The target is a bacterial GNAT family N-acetyltransferase.

Target sequence: MSIRPARDGEAGFLSDLALRSKAHWGYDAEFLAACREELSLSGPELAGRRTAVAERDGRIVGFTTLEGEPPQGVLGMMFVDPDAIGQGVGRLLFTHVVETARALGFTRFTIDADPNAEPFYEAMGGVPAGRVPSGSIPGRTLTRYLRTIPE

Starting minibinder: MELLRIFRLRGRLDGEEREYALFILRDDDGDRRAVLALAEEAEDVDAFLADPPERAEELADEFFDNYGFGFSF

A model of the two together, with the target as the first chain:
């Protein structure tokens, strides 16, 4: 299993993967429709968001983004194909974000976490750093995590 | 060793769905660590935290390799 930059033609596939991954937590169709625009990627934006895919046997099994400019970044998206659960994809993608952030000179990044992902981000070393409004769902707040990058 | 947070999680490590306790800890060096145990094995939290099984960190790693998610907001 390896990580590579996303290719321009993959934006539609990655947008669909994000929705399927989000749906795995049992969110209903109205909730998912409200999130659709925020979860959608276009080809031109993939490079600027440093979009990376995890690939196994020629199949994309997950992706993540690392956004912003040093010293402070944002892990904007991280999604794993529900069919690839149990293969270490989430941990591999998170490690890639940390390593990429260090190599580019970030000292930290934030994550605005779905409540279902809080145990994962805390296990990966994220520290709760407040609450923020959801970008898609009125009245919903998310835990913001801070991940510090050691030099 | 300082306890920072406890999560109660359901998951499948060996094909059987079970309940787990995930402990987020700060060690004596100030580093955050995650340890996992079956909920029933960690009913006495103080006793568990005083001498966590050596595999508890490995079990957390295995759990998140198998945990049914991998997405963020």
């Amino acid at each position: 299993m390896s990580i590579r930059p996303a290719r321009d033609g993959e934006a539609g596939f990655l947008s669909d993967l994000a929705l399927r991954s989000k749906a795995h937590w049992g969110y209903d169709a109205e909730f998912l429709a409200a999130c659709r625009e925020e979860l959608s990627l276009s080809g031109p934006e993939l490079a600027g968001r440093r979009t990376a895919v995890a690939e196994r046997d020629g199949r994309i099994v997950g992706f993540t983004t690392l956004e912003g400019e040093p010293p402070q970044g944002v892990l904007g998206m991280m999604f794993v194909d529900p069919d690839a659960i149990g293969q270490g994809v989430g941990r591999l993608l998170f490690t890639h974000v940390v390593e990429t952030a260090r190599a580019l000179g970030f000292t930290r990044f934030t994550i605005d976490a779905d409540p279902n992902a809080e145990p994962f981000y805390e296990a990966m070393g994220g520290v709760p750093a407040g609450r923020v409004p959801s970008g898609s769902i009125p009245g919903r707040t998310l835990t913001r995590y801070l991940r510090t990058i050691p030099e | 060793m300082e306890l920072l947070r406890i999560f109660r999680l359901r998951g499948r490590l060996d094909g059987e769905e079970r309940e787990y306790a995930l402990f987020i800890l700060r060690d004596d060096d100030g580093d955050r660590r995650a340890v996992l145990a079956l909920a029933e094995e960690a009913e006495d939290v103080d006793a568990f935290l005083a001498d966590p099984p050596e595999r508890a960190e490995e079990l957390a790693d295995e759990f998140f390799d198998n945990y049914g998610f991998g997405f963020s907001f």

All structures and binding effects described here are predicted by computation, and none has been measured.

## Mutant 1

The first change is F69→G, in the binder's C-terminal loop, where the phenylalanine rests against target W25 and F120.

The mutant outperforms the starting design in silico and becomes the parent, the design on which further changes are made. G69 forms a backbone hydrogen bond with target V80, binder G70 forms one with target S21, and binder Y67 reaches target N116 and F120. Removing the ring probably lets the main chain lie closer to the target.

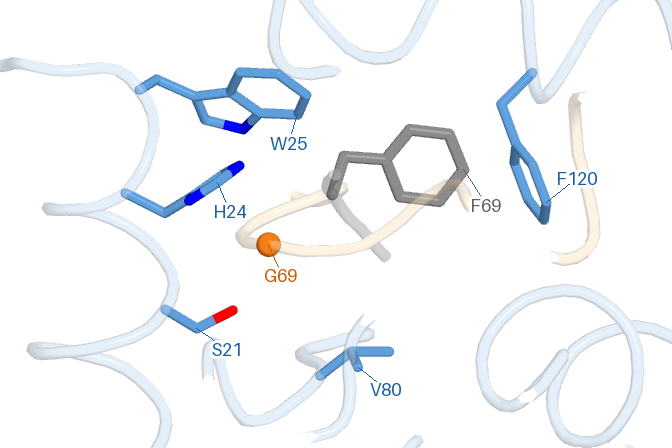
F69→G, with the old side chain gray, the new residue orange, and target residues including S21, W25, V80 and F120 blue. Throughout, dashed lines are the polar contacts of just the one model drawn; a bond that most other predictions lack is treated as absent in the text.

## Mutant 2

Next comes F7→Y + Y67→F + G70→N. F7, on the binder's first strand, touches target E118, P119 and E122. In the loop, Y67 contacts target W25 and F120 and hydrogen-bonds to the N116 backbone, while G70 bonds to target S21 and W25.

This is a poorer predicted binder than the parent. Y7 and N70 add hydrogen bonds to target E122 and D114, respectively, but F67 loses the N116 bond and binder R5 its salt bridge to target E118. The losses may outweigh the gains, though no single change can be blamed.

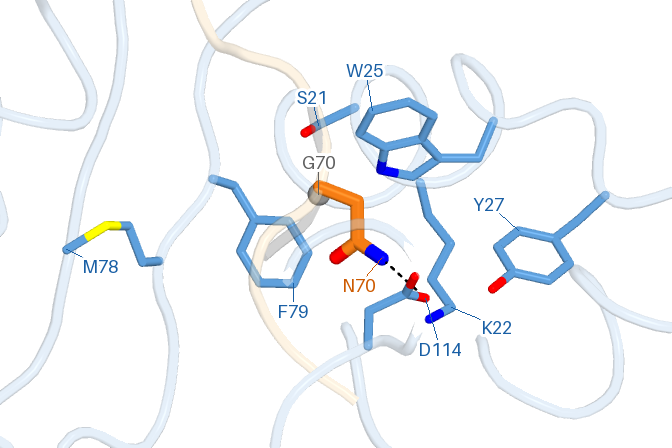
G70→N beside target S21, K22, W25, F79 and D114.

## Mutant 3

S72→R replaces a loop serine that sits against target M77 and F79 and hydrogen-bonds with K22 and the M78 backbone.

The change is predicted to impair binding severely. R72 touches only target K22, and binder G69 and G70 lose their backbone bonds to target V80 and S21. Arginine seems too large for this site, unseating the neighbouring loop as well.

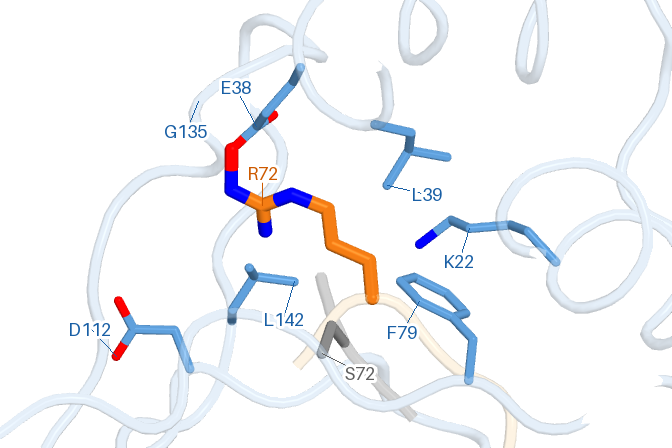
S72→R with target K22, E38, L39 and F79.

## Mutant 4

F64→Y + D65→N + F73→Y alters the binder's second helix and last residue. F64 touches target R91, P119, F120 and A123, and D65 forms a salt bridge with target R91. F73 lies against target E38 and L39, its backbone bonded to K22, D112 and R140.

The mutant comes out far behind in the prediction. Y64 keeps most of its packing, but neutral N65 loses the salt bridge, and Y73 retains only target K22 and E38. Binder G69 and G70 also lose their backbone bonds. Weakening both ends of the loop may loosen its middle.

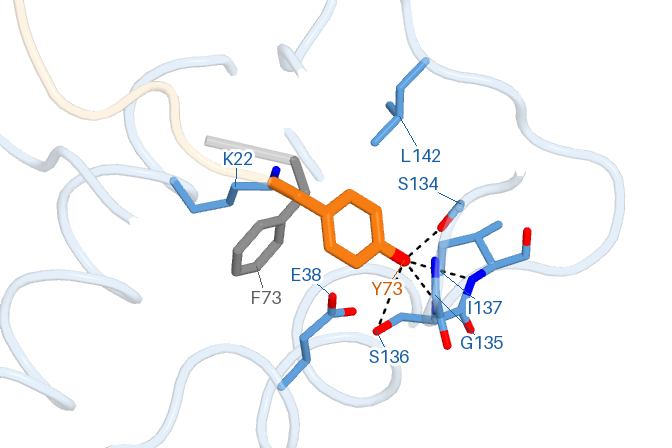
F73→Y with target K22, E38 and L142.

## Mutant 5

In D31→E + G68→P, D31 on the binder's third strand has no lasting target contact, and loop residue G68 only grazes target H24, W25, V80 and I85.

The pair is predicted to improve binding, and both changes are carried forward. P68 nestles against target V80, P82 and I85, while E31 remains unengaged. Proline adds nonpolar surface and restricts the backbone, making it the likelier contributor, although it is not tested alone.

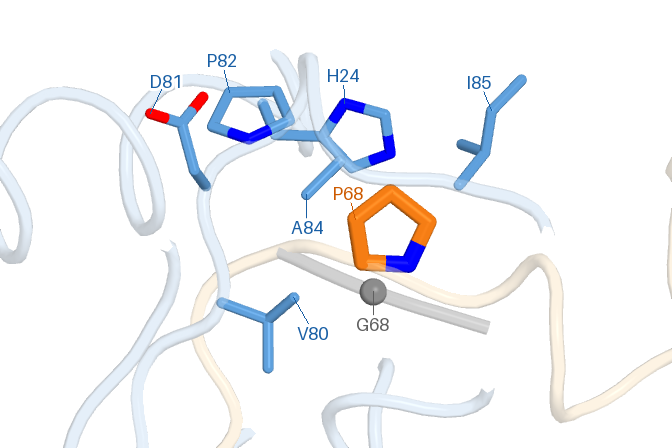
G68→P near target V80, P82 and I85.

## Mutant 6

F64→L + S72→R changes the helix residue covering target P119, F120 and A123, together with the serine held by target K22, M77, M78 and F79.

It underperforms the parent by a wide margin in silico. L64 trades target P119 for R91 and M124, R72 finds no steady partner, and binder G69 and G70 lose their backbone bonds. The resemblance to mutant 3 suggests that arginine could account for the drop, leaving the leucine's effect unclear.

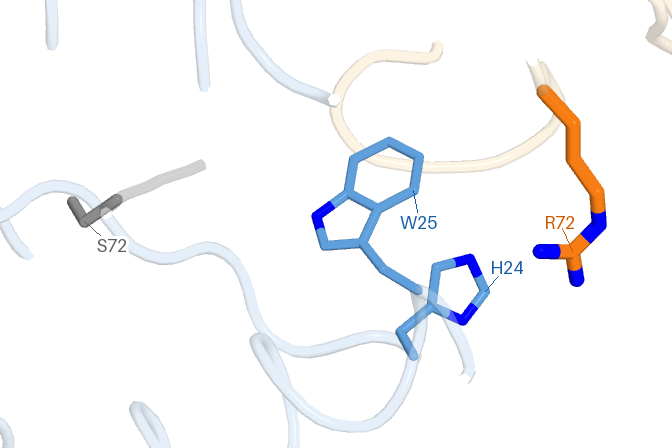
S72→R near target H24 and W25, with the old binder overlaid on the new pose.

## Mutant 7

Consider R32→Q + N66→D + F71→Y. R32, on the binder's third strand, pairs with target E122 and touches V127. Binder N66 hydrogen-bonds to the backbone of target G86. Binder F71 sits among target M78, V80, A117, F120 and Y121, with backbone bonds to M78, D114 and Y121.

This mutant comes out ahead in the prediction and is the new parent. Q32 replaces the salt bridge with hydrogen bonds to the backbone of target E122 and G126, D66 adds contact with target I85, and Y71 keeps all of phenylalanine's contacts. The amide may suit this exposed backbone, but the gain belongs to the changes as a group.

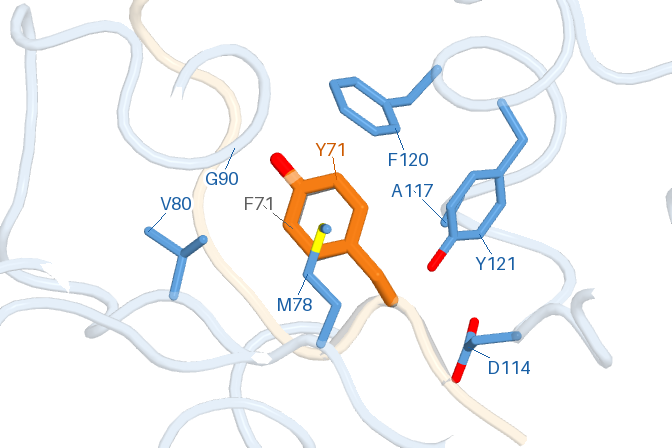
F71→Y among target M78, V80, A117, F120 and Y121.

## Mutant 8

The changes are F7→L + P68→K + S72→T. In the parent, F7 covers target E118, P119 and E122, P68 meets target V80 and P82, and S72 fits against target M77 and F79.

Predicted binding is greatly impaired. L7 no longer reaches target E118, and binder R5 loses its salt bridge there. T72 gives up target F79, while K68 gains a bond to the backbone of target A84. Either the smaller leucine or the branched threonine could be a poor fit.

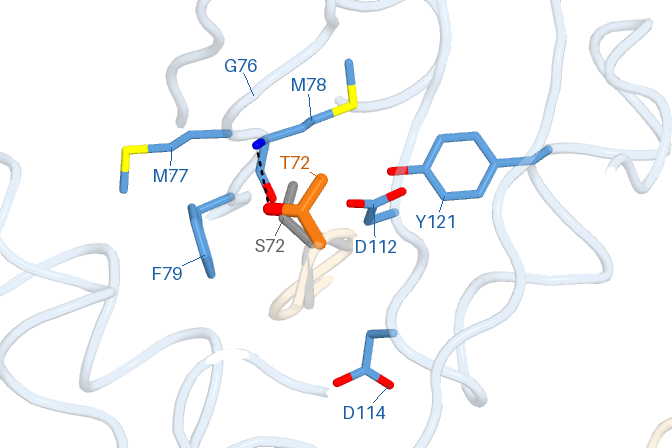
S72→T beside target M77, M78 and F79.

## Mutant 9

Q32→N + D66→F + Y67→F replaces binder residues that all hydrogen-bond to the target's backbone: Q32 at E122 and G126, D66 at G86, and Y67 at N116.

The result is a much poorer predicted binder. Of those bonds, only the one to E122 survives. F66 lies on target I85 and G86, F67 spreads onto target A117 and P119, and binder P68 leaves target V80. Added nonpolar contact apparently does not replace well-placed polar groups here.

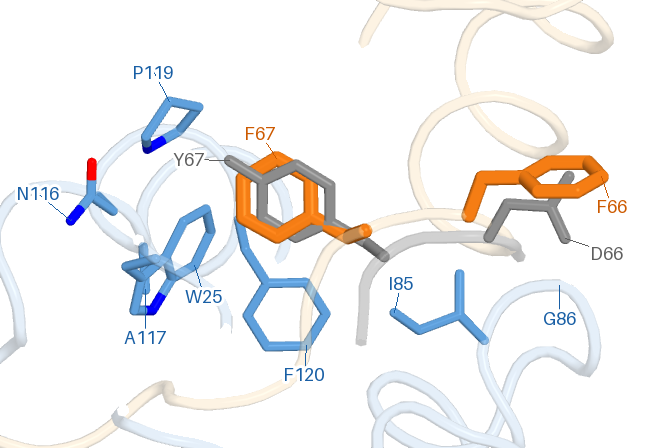
D66→F + Y67→F with target W25, I85, G86, N116 and F120.

## Mutant 10

Now take A34→L + Y67→M + Y71→N. A34, on the binder's third strand, touches target A123. Y67 contacts target W25, N116 and F120, and Y71 fills the pocket around target M78 and Y121.

The mutant falls far behind the parent in the prediction, and the binder shifts on the target. L34 still touches A123, but M67 keeps only F120, and N71 moves toward target G76 and M77. Losing both aromatic rings plausibly removes much of what positions the loop.

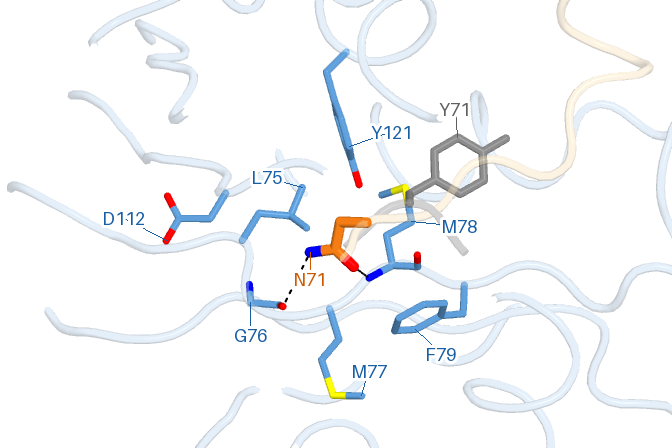
Y71→N with target G76, M77, M78 and Y121.

## Mutant 11

R5→H + Y71→K changes the first-strand arginine that forms salt bridges with target E118 and E122, along with the tyrosine in the pocket.

In silico, the pair underperforms heavily. H5 hydrogen-bonds to target E122, but both salt bridges disappear. K71 leaves the pocket and touches only target W25, probably because burying a charge among nonpolar side chains is costly.

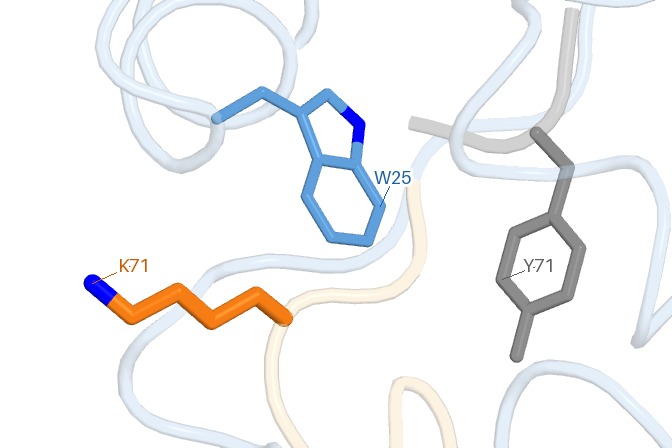
Y71→K beside target W25, with the old binder overlaid on the new pose.

## Mutant 12

F7→L is now made alone, replacing the ring that lies across target E118, P119 and E122.

This single change makes a far poorer predicted binder. L7 keeps P119 and E122 but loses E118. Binder R5 also loses its bridge to target E118, and binder I24 its contact with target A123. The broad ring seems both to cover the target helix and to support its neighbours, so this change could suffice to explain mutant 8.

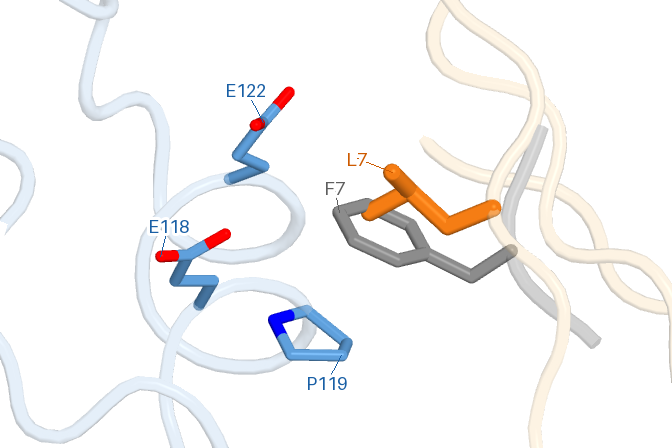
F7→L against target E118, P119 and E122.

## Mutant 13

F7→M + Y71→E + S72→A alters the same ring, the binder's pocket tyrosine, and the serine next to target M77 and F79.

The prediction puts this mutant far behind. M7 keeps the ring's partners, but A72 makes only glancing contacts. E71 abandons the pocket for a salt bridge with target K22, which also brings it near the like-charged D114. As with lysine, a charge at binder position 71 appears to displace the loop.

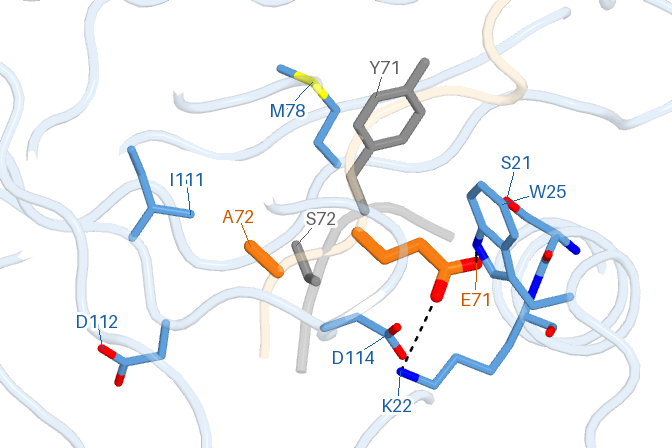
Y71→E + S72→A with target K22, W25, M78 and D114.

## Mutant 14

G69→Y puts a side chain on the loop glycine whose backbone bonds with target V80.

It is predicted to impair binding sharply. Y69 lies against target H24 and W25, the V80 bond disappears, and binder P68 lifts off target V80 and P82. Both phenylalanine and tyrosine trail glycine here, suggesting that a ring obstructs the backbone's close approach.

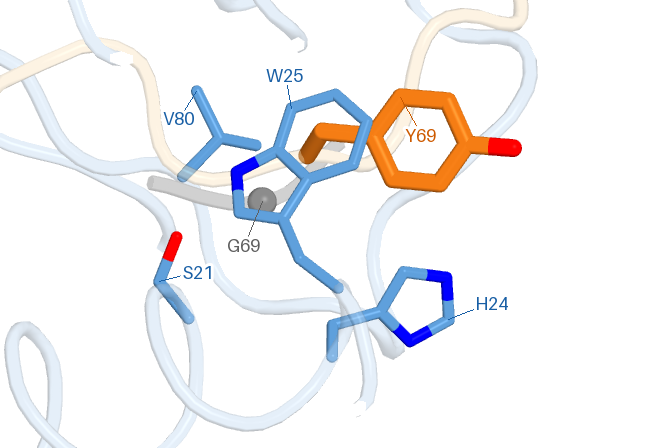
G69→Y near target H24, W25 and V80.

## Mutant 15

L3→E + Y71→F combines a first-strand position that has no steady target contact with the tyrosine enclosed by target M78, V80, A117, F120 and Y121.

The mutant underperforms in silico. F71 keeps the same partners and E3 gains none, so the contacts do not explain the result. The hydroxyl may help, or glutamate may suit the binder's strand less well than leucine.

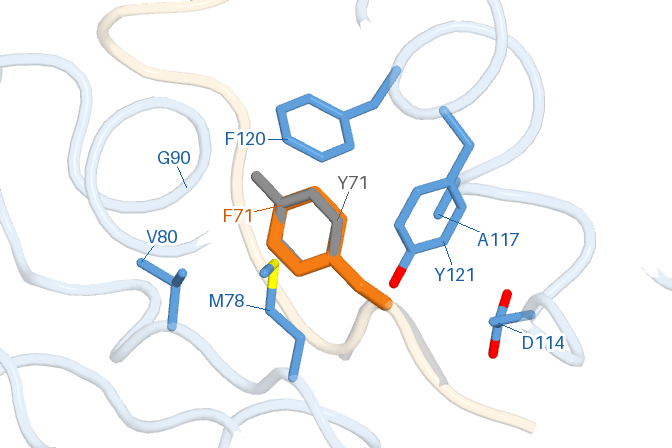
Y71→F among target M78, V80, A117, F120 and Y121.

## Mutant 16

In R5→H + D61→F + F73→L, the original R5 pairs with target E118 and E122, helix residue D61 bonds through its backbone to target R91, and F73 touches target E38, L39, M77 and F79.

This combination comes out behind in the prediction. H5 loses the salt bridges, F61 leans on target R91 without the hydrogen bond, and L73 keeps its backbone bonds but misses target M77 and F79. The drop is smaller than in mutant 11, which shares R5→H, perhaps because the pocket stays filled.

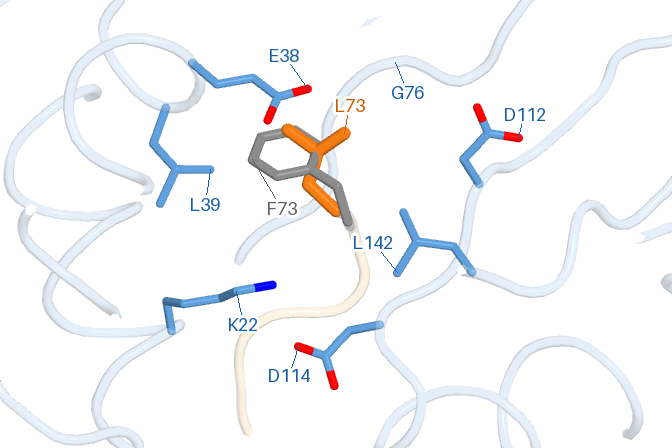
F73→L with target K22, E38, L39 and D112.

## What the predictions favor

The best design is mutant 7, a far better predicted binder than the start. It carries D31→E + R32→Q + N66→D + G68→P + F69→G + F71→Y.

Final sequence: MELLRIFRLRGRLDGEEREYALFILRDDDGEQRAVLALAEEAEDVDAFLADPPERAEELADEFFDDYPGGYSF

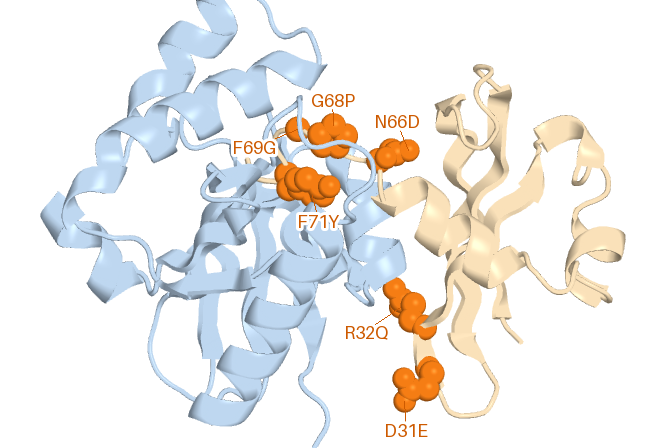
The final complex, with the target pale blue, the binder pale orange, and side chains that differ from the start as orange spheres.

Over the target helix spanning E118 to A123, the predictions favor phenylalanine at binder position 7, with arginine at 5 to pair with the glutamates. Binder F64 covers the helix's nonpolar face, D65 pairs with target R91, and Q32 bonds to nearby target backbone. Apart from F7, these preferences rest on combined changes.

In the binder's C-terminal loop, they favor a main chain close enough to hydrogen-bond along the target. That means glycine at 69 and probably 70, proline at 68, and a small serine at 72. Aromatic residues appear to anchor this stretch: tyrosine at 67 for its ring and hydroxyl, tyrosine at 71 in the nonpolar pocket, and phenylalanine at 73.

The predictions argue against leucine at binder position 7, a ring at 69 and arginine at 72, and, from combined changes, against charged or small polar residues at 71. New side-chain contacts seem to be worth little when they cost the loop its backbone hydrogen bonds.